The binder covers a mostly loop-built surface on a cupin type-2 domain-containing protein from Clonostachys. Acidic side chains are scattered across this patch, with exposed valines between them and the edge of a few strands at one side. The binder is a 73-residue helical minibinder.

Target sequence: MAAPVSVPDVIASITSHWSPHLVATTNDHDVKVVKIDGAFIWHAHQNTDELFYLISGKLTMEMEEGAALGGARAETRKILMKPGDMFNVPKGVRHRPVAEDAVIMVIEKEDTVNTGDQVDSERTRVDKDAR

Starting binder: SAEEALRIFESLKDPEARRAFLAANFRKHFPPGAGLSEEELRRKAEGPNGEKFLERFREYLRAKAERERRRAQ

A model of the two together, with the target as the first chain:
């Protein structure tokens, strides 16, 4: 029988930015908490959505939607989030979070690599199990 | 299973065999598979970050094997 996990306590224990901490699993999805600051790399999760919840701080989600054939222009959309906002990044959409001292919760399919399609990136991190 | 995959991966002594195993098995164990084909995964494992990619793959398999053990209990 598992005890509840205190998200505030996990947050207090985090010593590194961009280091996902697994706080829960439900069915085939993971719930993670991450301290973030600055910009992450552009990446996509080809076959899975990524659901963001902003706990604290400032977060802008930058997204590139595909260039039209013949148009060659990628459009960058920027979504400003406030604490308490949730935002789902659809599968296949290239994106990067850009943060100012933020804490986020991420809900996503189990076994998701944090850098998505950038599997050989130096930013790739194995989750820390905080349950 | 990730535990079986990890055991096989760690038993492979030939670097080329390890890269081939990663390329053939990454998508099976990591559902997004990053949208990469077996050929693309092989190319990345042979690329300049290949050794780090191989070590990450091992780490992910270990983490997944632990998840599987927890689920069985």
């Amino acid at each position: 029988m598992a005890a509840p996990v205190s998200v505030p306590d996990v947050i207090a224990s985090i010593t590194s930015h961009w280091s996902p901490h697994l706080v829960a699993t439900t069915n085939d999805h993971d719930v993670k908490v991450v301290k973030i600051d600055g910009a992450f790399i552009w990446h996509a999760h080809q076959n899975t959505d990524e659901l963001f919840y902003l706990i604290s701080g400032k977060l802008t989600m930058e997204m590139e939607e595909g260039a039209a054939l013949g148009g060659a222009r990628a459009e960058t959309r920027k979504i400003l989030m406030k604490p308490g906002d949730m935002f789902n990044v659809p599968k296949g959409v290239r994106h990067r979070p850009v943060a100012e001292d933020a804490v986020i919760m991420v809900i996503e399919k189990e076994d998701t690599v944090n850098t998505g399609d950038q599997v050989d990136s130096e930013r790739t991190r194995v989750d820390k199990d905080a349950r | 299973s990730a535990e079986e995959a990890l055991r096989i991966f760690e038993s492979l002594k030939d670097p080329e065999a390890r890269r081939a195993f990663l390329a053939a098995n990454f998508r099976k164990h990591f559902p997004p598979g990053a949208g990469l084909s077996e050929e693309e995964l092989r190319r990345k494992a042979e690329g300049p970050n290949g050794e780090k990619f191989l070590e990450r793959f091992r780490e992910y398999l270990r983490a997944k094997a632990e998840r599987e053990r927890r689920r069985a209990q």

Every structure here is a model, and each gain, loss or tie in binding is computed, not measured. Each variant is built on the incumbent, the best design so far, and compared with it. Changes are always to the binder.

## Positions 26 and 31

Problem: What does F26->Y + P31->S do to the starting design?

Solution: Predicted affinity rises. In helix 2, tyrosine rests against target V119 as phenylalanine did. Loop residue P31 grazed target N47 and D111, whereas serine makes no lasting contact, and binder P32 leaves target T112. These contacts don't explain the gain. Both changes carry forward.

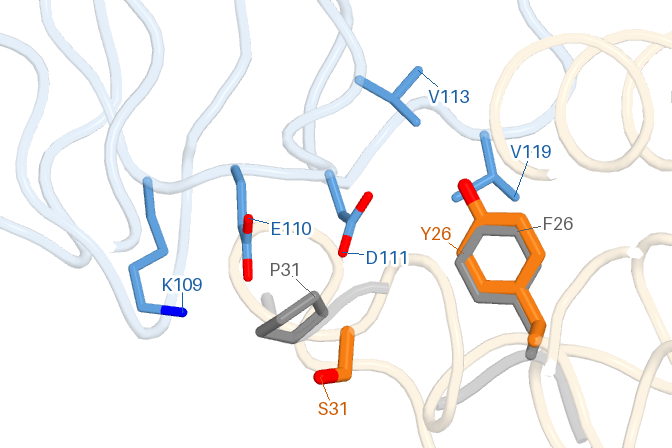
F26->Y + P31->S near target D111, V113 and V119, with old side chains gray, new ones orange and target residues blue. These views use one predicted model apiece and draw its polar contacts as dashes; the text counts only contacts that most of the models share.

## Positions 34 and 44

Problem: How does A34->E + K44->L fare?

Solution: The pair is predicted to diminish binding. Loop residue E34 gains hydrogen bonds to target H45 and the Q46 backbone. In helix 3, however, K44 lay against target V119 and formed a salt bridge with D120, and leucine only skims them. Binder R56 also loses a hydrogen bond to target T124. The losses may outweigh the gains.

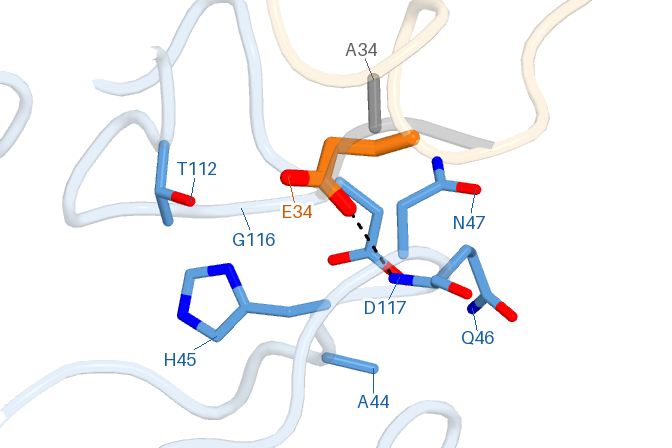
A34->E beside target H45, Q46, G116 and D117.

## Positions 49 and 70

Problem: What follows from N49->H + R70->N?

Solution: Predicted affinity falls. Histidine keeps the loop's contact with target D120. In helix 4, the short, neutral N70 gives up arginine's salt bridge to target D129, the likelier cost.

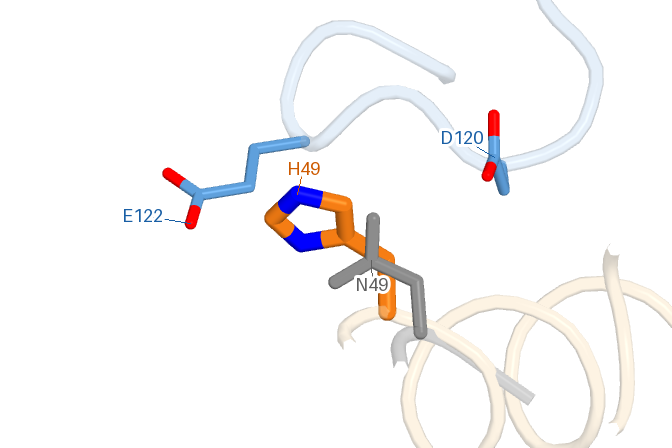
N49->H near target D120 and E122.

## Positions 34 and 71

Problem: Does A34->K + R71->E help or hurt?

Solution: It lowers predicted affinity. K34 merely brushes target N47. The charge reversal in helix 4 trades a salt bridge with target E110 for one with R131, possibly a poor exchange on so acidic a surface.

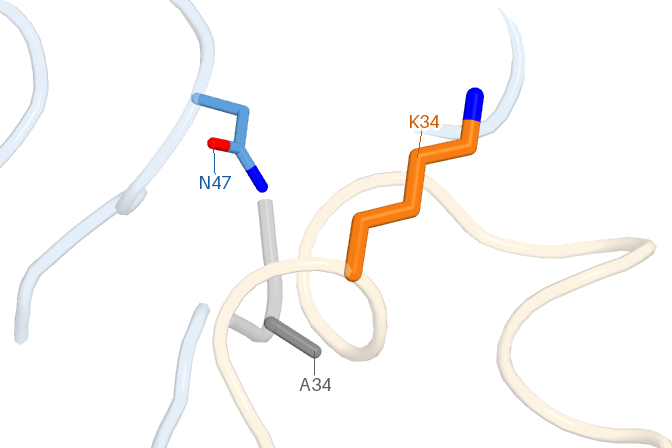
A34->K near target N47, with the old binder superimposed on the new pose.

## Positions 32 and 34

Problem: How does the loop respond to P32->A + A34->L?

Solution: Predicted affinity holds about level. Position 32 shifts from target K109 to V113, and L34 settles against N47. The loop seems able to rearrange without much consequence, and the incumbent stays.

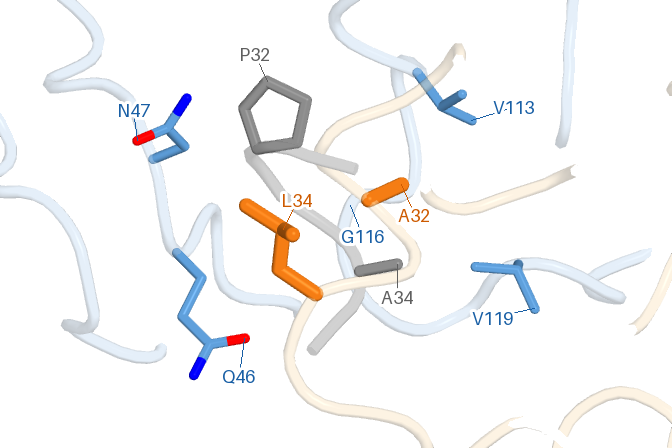
P32->A + A34->L near target N47 and V113, with the old binder superimposed on the new pose.

## Positions 53 and 56

Problem: What happens with F53->D + R56->H in helix 4?

Solution: Predicted affinity falls sharply, and the binder can't be placed reliably. F53 covered target V119 and D120, while R56 hydrogen-bonded to T124. Aspartate would put a negative charge beside a greasy valine and another acid, and histidine may lack arginine's reach.

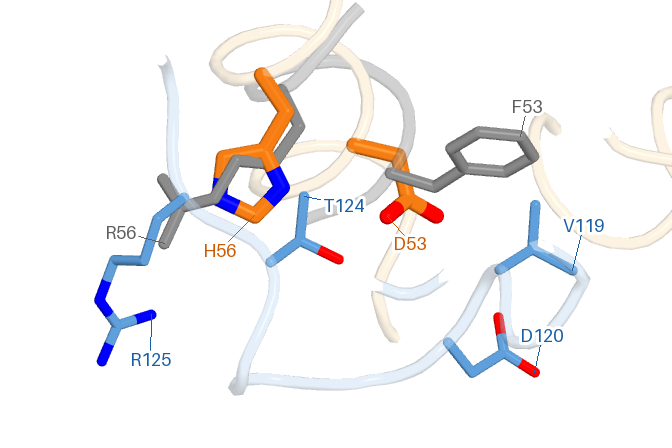
F53->D + R56->H with target V119, D120, T124 and R125.

## Positions 26 and 59

Problem: What is the effect of Y26->F + E59->D?

Solution: Binding is predicted to weaken. Either ring meets target V119, and either acid at 59, in helix 4, just grazes V126. The cost may be indirect: binder K52 leaves target E122, and R56 loses a hydrogen bond to T124.

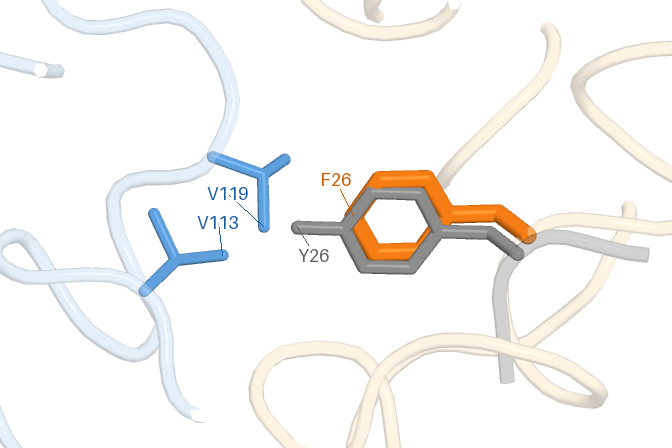
Y26->F beside target V113 and V119.

## Positions 26, 70 and 71

Problem: How does Y26->F + R70->E + R71->F compare?

Solution: Predicted affinity drops steeply. F26 still meets target V119, but the arginines' salt bridges to D129 and E110 vanish. E70 pairs with target R131 at the price of sitting near the like-charged D129, and F71 makes only glancing contact. This end of helix 4 appears to prefer positive charge.

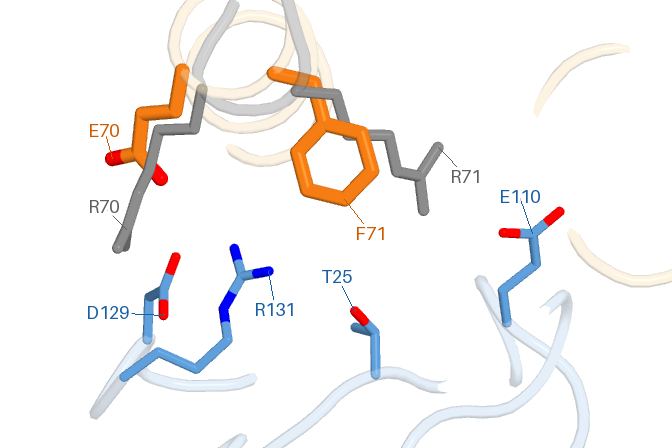
R70->E + R71->F among target T25, E110, D129 and R131.

## Positions 64 and 67

Problem: What does K64->Y + R67->Y do in helix 4?

Solution: It is predicted to diminish binding greatly, and no trustworthy pose emerges. K64 formed a salt bridge with target D111, and R67 with D30. Neutral tyrosines cannot replace that charge pairing, which plausibly explains the loss.

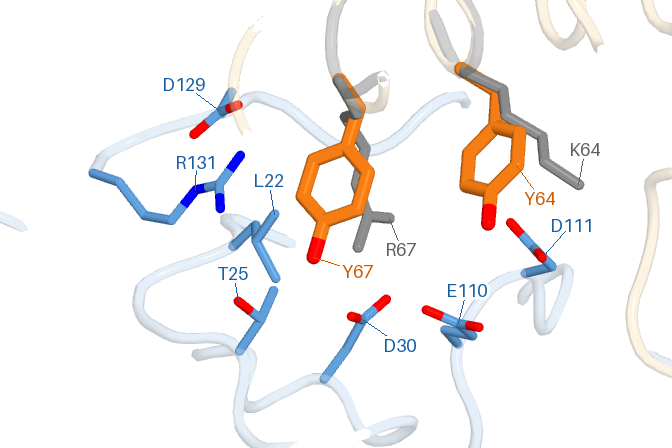
K64->Y + R67->Y near target D30, E110 and D111, with the variant overlaid on the earlier pose.

## Positions 26, 36 and 52

Problem: What comes of Y26->T + L36->A + K52->Y?

Solution: Predicted affinity plunges, and the binder's placement is uncertain. Y26 and loop residue L36 both pressed against target V119, so smaller side chains probably leave it exposed. Tyrosine also cannot keep the salt bridge from K52, in helix 4, to target E122.

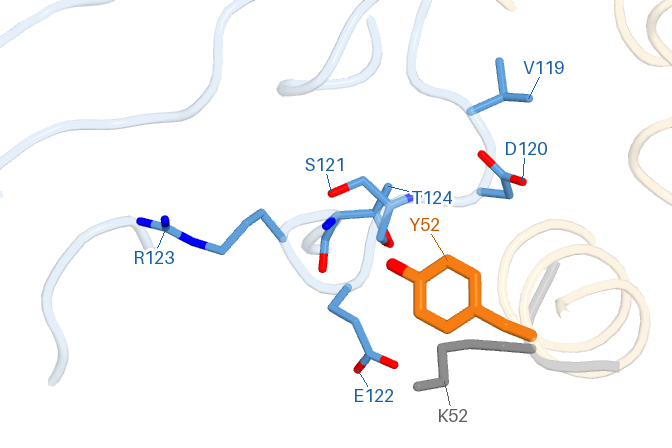
K52->Y near target D120 and E122, with the variant overlaid on the earlier pose.

## Positions 30 and 49

Problem: Where does F30->L + N49->D lead?

Solution: Predicted affinity declines. Loop position 30 touches target D111 and V113 only lightly with either side chain. D49 brings a negative charge close to target D120, where neutral asparagine sat, so repulsion is a reasonable suspect.

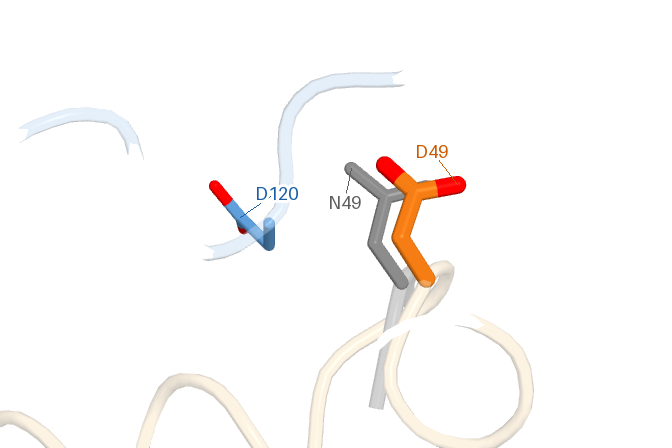
N49->D beside target D120.

## Positions 34, 44 and 60

Problem: How does A34->E + K44->L + Y60->L fare?

Solution: The combination is predicted to boost binding. E34 only skims the target, and L44 gives up the salt bridge to D120. In helix 4, L60 lies against target V113 and V126 as tyrosine did, while binder F30 now sits firmly against V113.

The first two changes lowered predicted affinity on this same incumbent, so Y60->L makes the difference in this setting. A smaller, purely nonpolar side chain may fit the valines better and let F30 close in. All three changes carry forward.

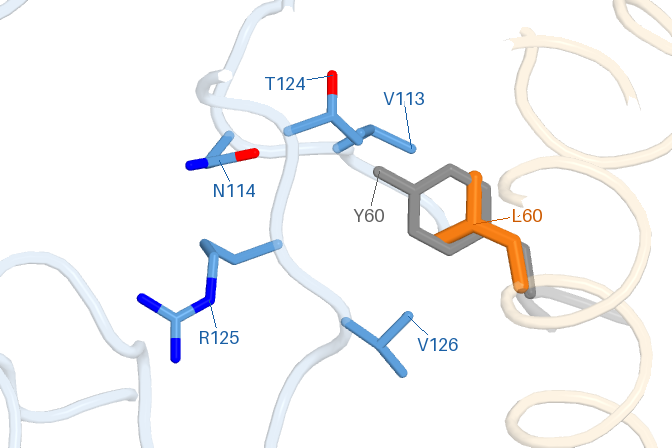
Y60->L beside target V113, T124 and V126.

## Positions 34 and 59

Problem: What does E34->R + E59->T do to the new incumbent?

Solution: Predicted affinity falls a long way. R34 rests on target N47 and T59 on V126, both closer contacts than before, so neither explains the loss. Binder R56 does lose its hydrogen bond to the target T124 backbone, which may contribute.

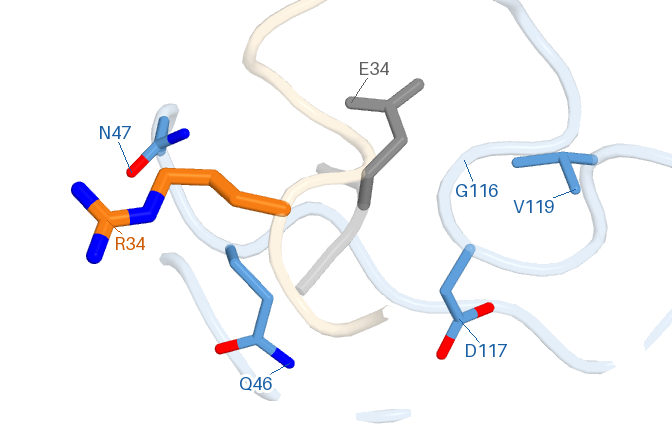
E34->R near target Q46, N47 and D117.

## Positions 26 and 53

Problem: What is the result of Y26->F + F53->I?

Solution: A large loss of binding is predicted. F26 keeps its contact with target V119, but I53 reaches only D120, where phenylalanine covered both. Binder L41 moves against V119, apparently without making up for the broad ring.

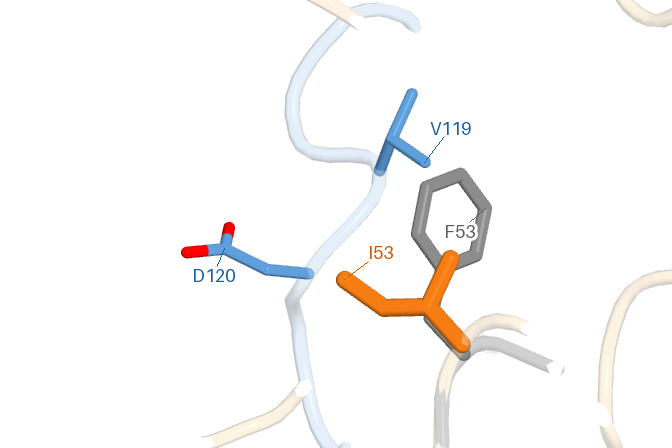
F53->I beside target V119 and D120.

## Positions 33 and 49

Problem: How do the loops take G33->Y + N49->Y?

Solution: Predicted affinity drops heavily. Glycine had no lasting contact, whereas Y33 forms backbone hydrogen bonds with target Q46 and N47 and lies against T48, K109 and D111. Y49 keeps the contact with target D120. The added contacts don't account for the result, though losing a flexible glycine might strain the loop.

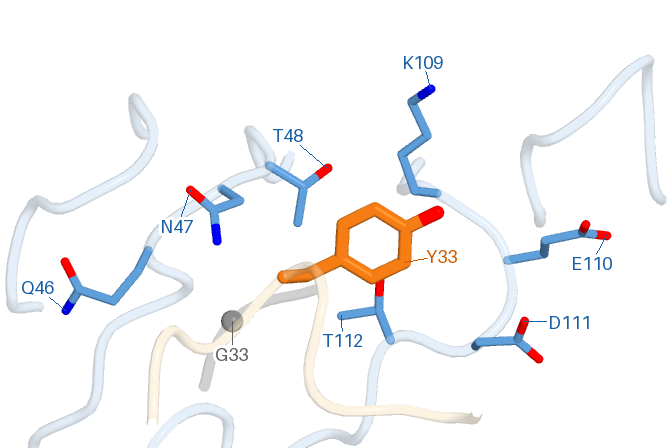
G33->Y among target Q46, N47, T48, K109 and D111.

## Positions 44, 59 and 70

Problem: What about L44->V + E59->K + R70->K?

Solution: This set is predicted to diminish binding markedly. V44 sits closer to target V119 and D120, K59 still just grazes V126, and K70 keeps the salt bridge to D129. Binder R56 moves its hydrogen bond from the backbone of target T124 to that of D120, but nothing clearly explains so large a fall.

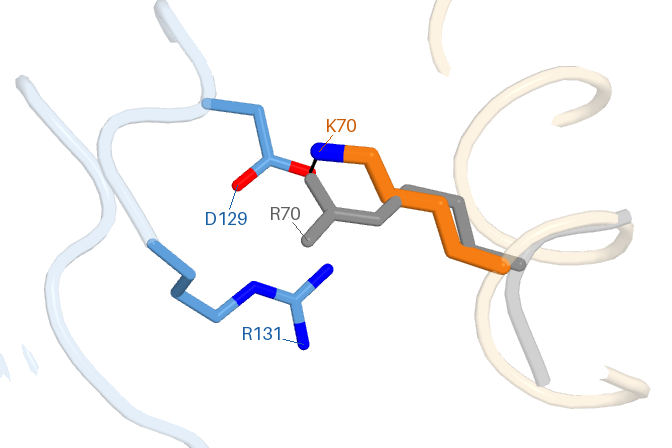
R70->K beside target D129 and R131.

## Positions 59 and 70

Problem: What happens with E59->D + R70->Y?

Solution: Predicted affinity is far lower, and the model finds no dependable arrangement. E59 had little contact to lose, while tyrosine cannot reproduce the salt bridge from R70 to target D129. That may matter, although lysine kept the bridge in a variant that also did poorly.

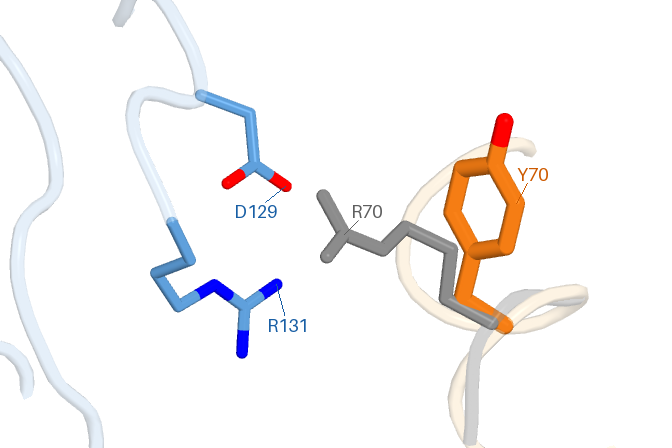
E59->D + R70->Y is represented by its change at position 70, near target D129 and R131, with the variant overlaid on the earlier pose.

## The design and its target

The best design carries F26->Y + P31->S + A34->E + K44->L + Y60->L. Its predicted affinity is far above that of the start, and its interface is modelled with confidence.

Final binder: SAEEALRIFESLKDPEARRAFLAANYRKHFSPGEGLSEEELRRLAEGPNGEKFLERFRELLRAKAERERRRAQ

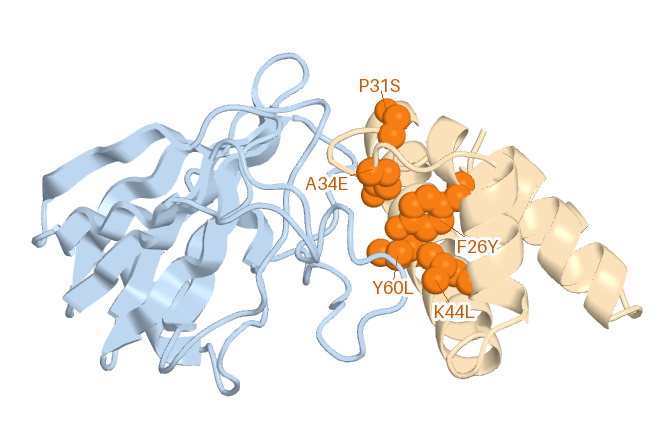
The final complex, with the target pale blue, the binder pale orange and side chains that differ from the start as orange spheres.

The predictions favor nonpolar cover for the target's valines. Binder Y26, L36 and F53 surround V119, and variants that shrink them fare badly. F30 and L60 meet V113, and L60 also reaches V126. Leucine over tyrosine at 60 is the best-isolated preference; the others are inferred from changes made together.

Along helix 4, the predictions favor long, positive side chains: binder K64 for target D111, R67 for D30, R70 for D129 and R71 for E110. Every variant that replaces R70 loses predicted affinity, even with lysine. Binder R56 supplies a hydrogen bond to the target T124 backbone, and neutral N49 sits against D120.

They argue against acids facing target D120, against neutralizing or reversing those helix 4 charges, and against adding bulk to the loops just to gain contact, which never raises predicted affinity here.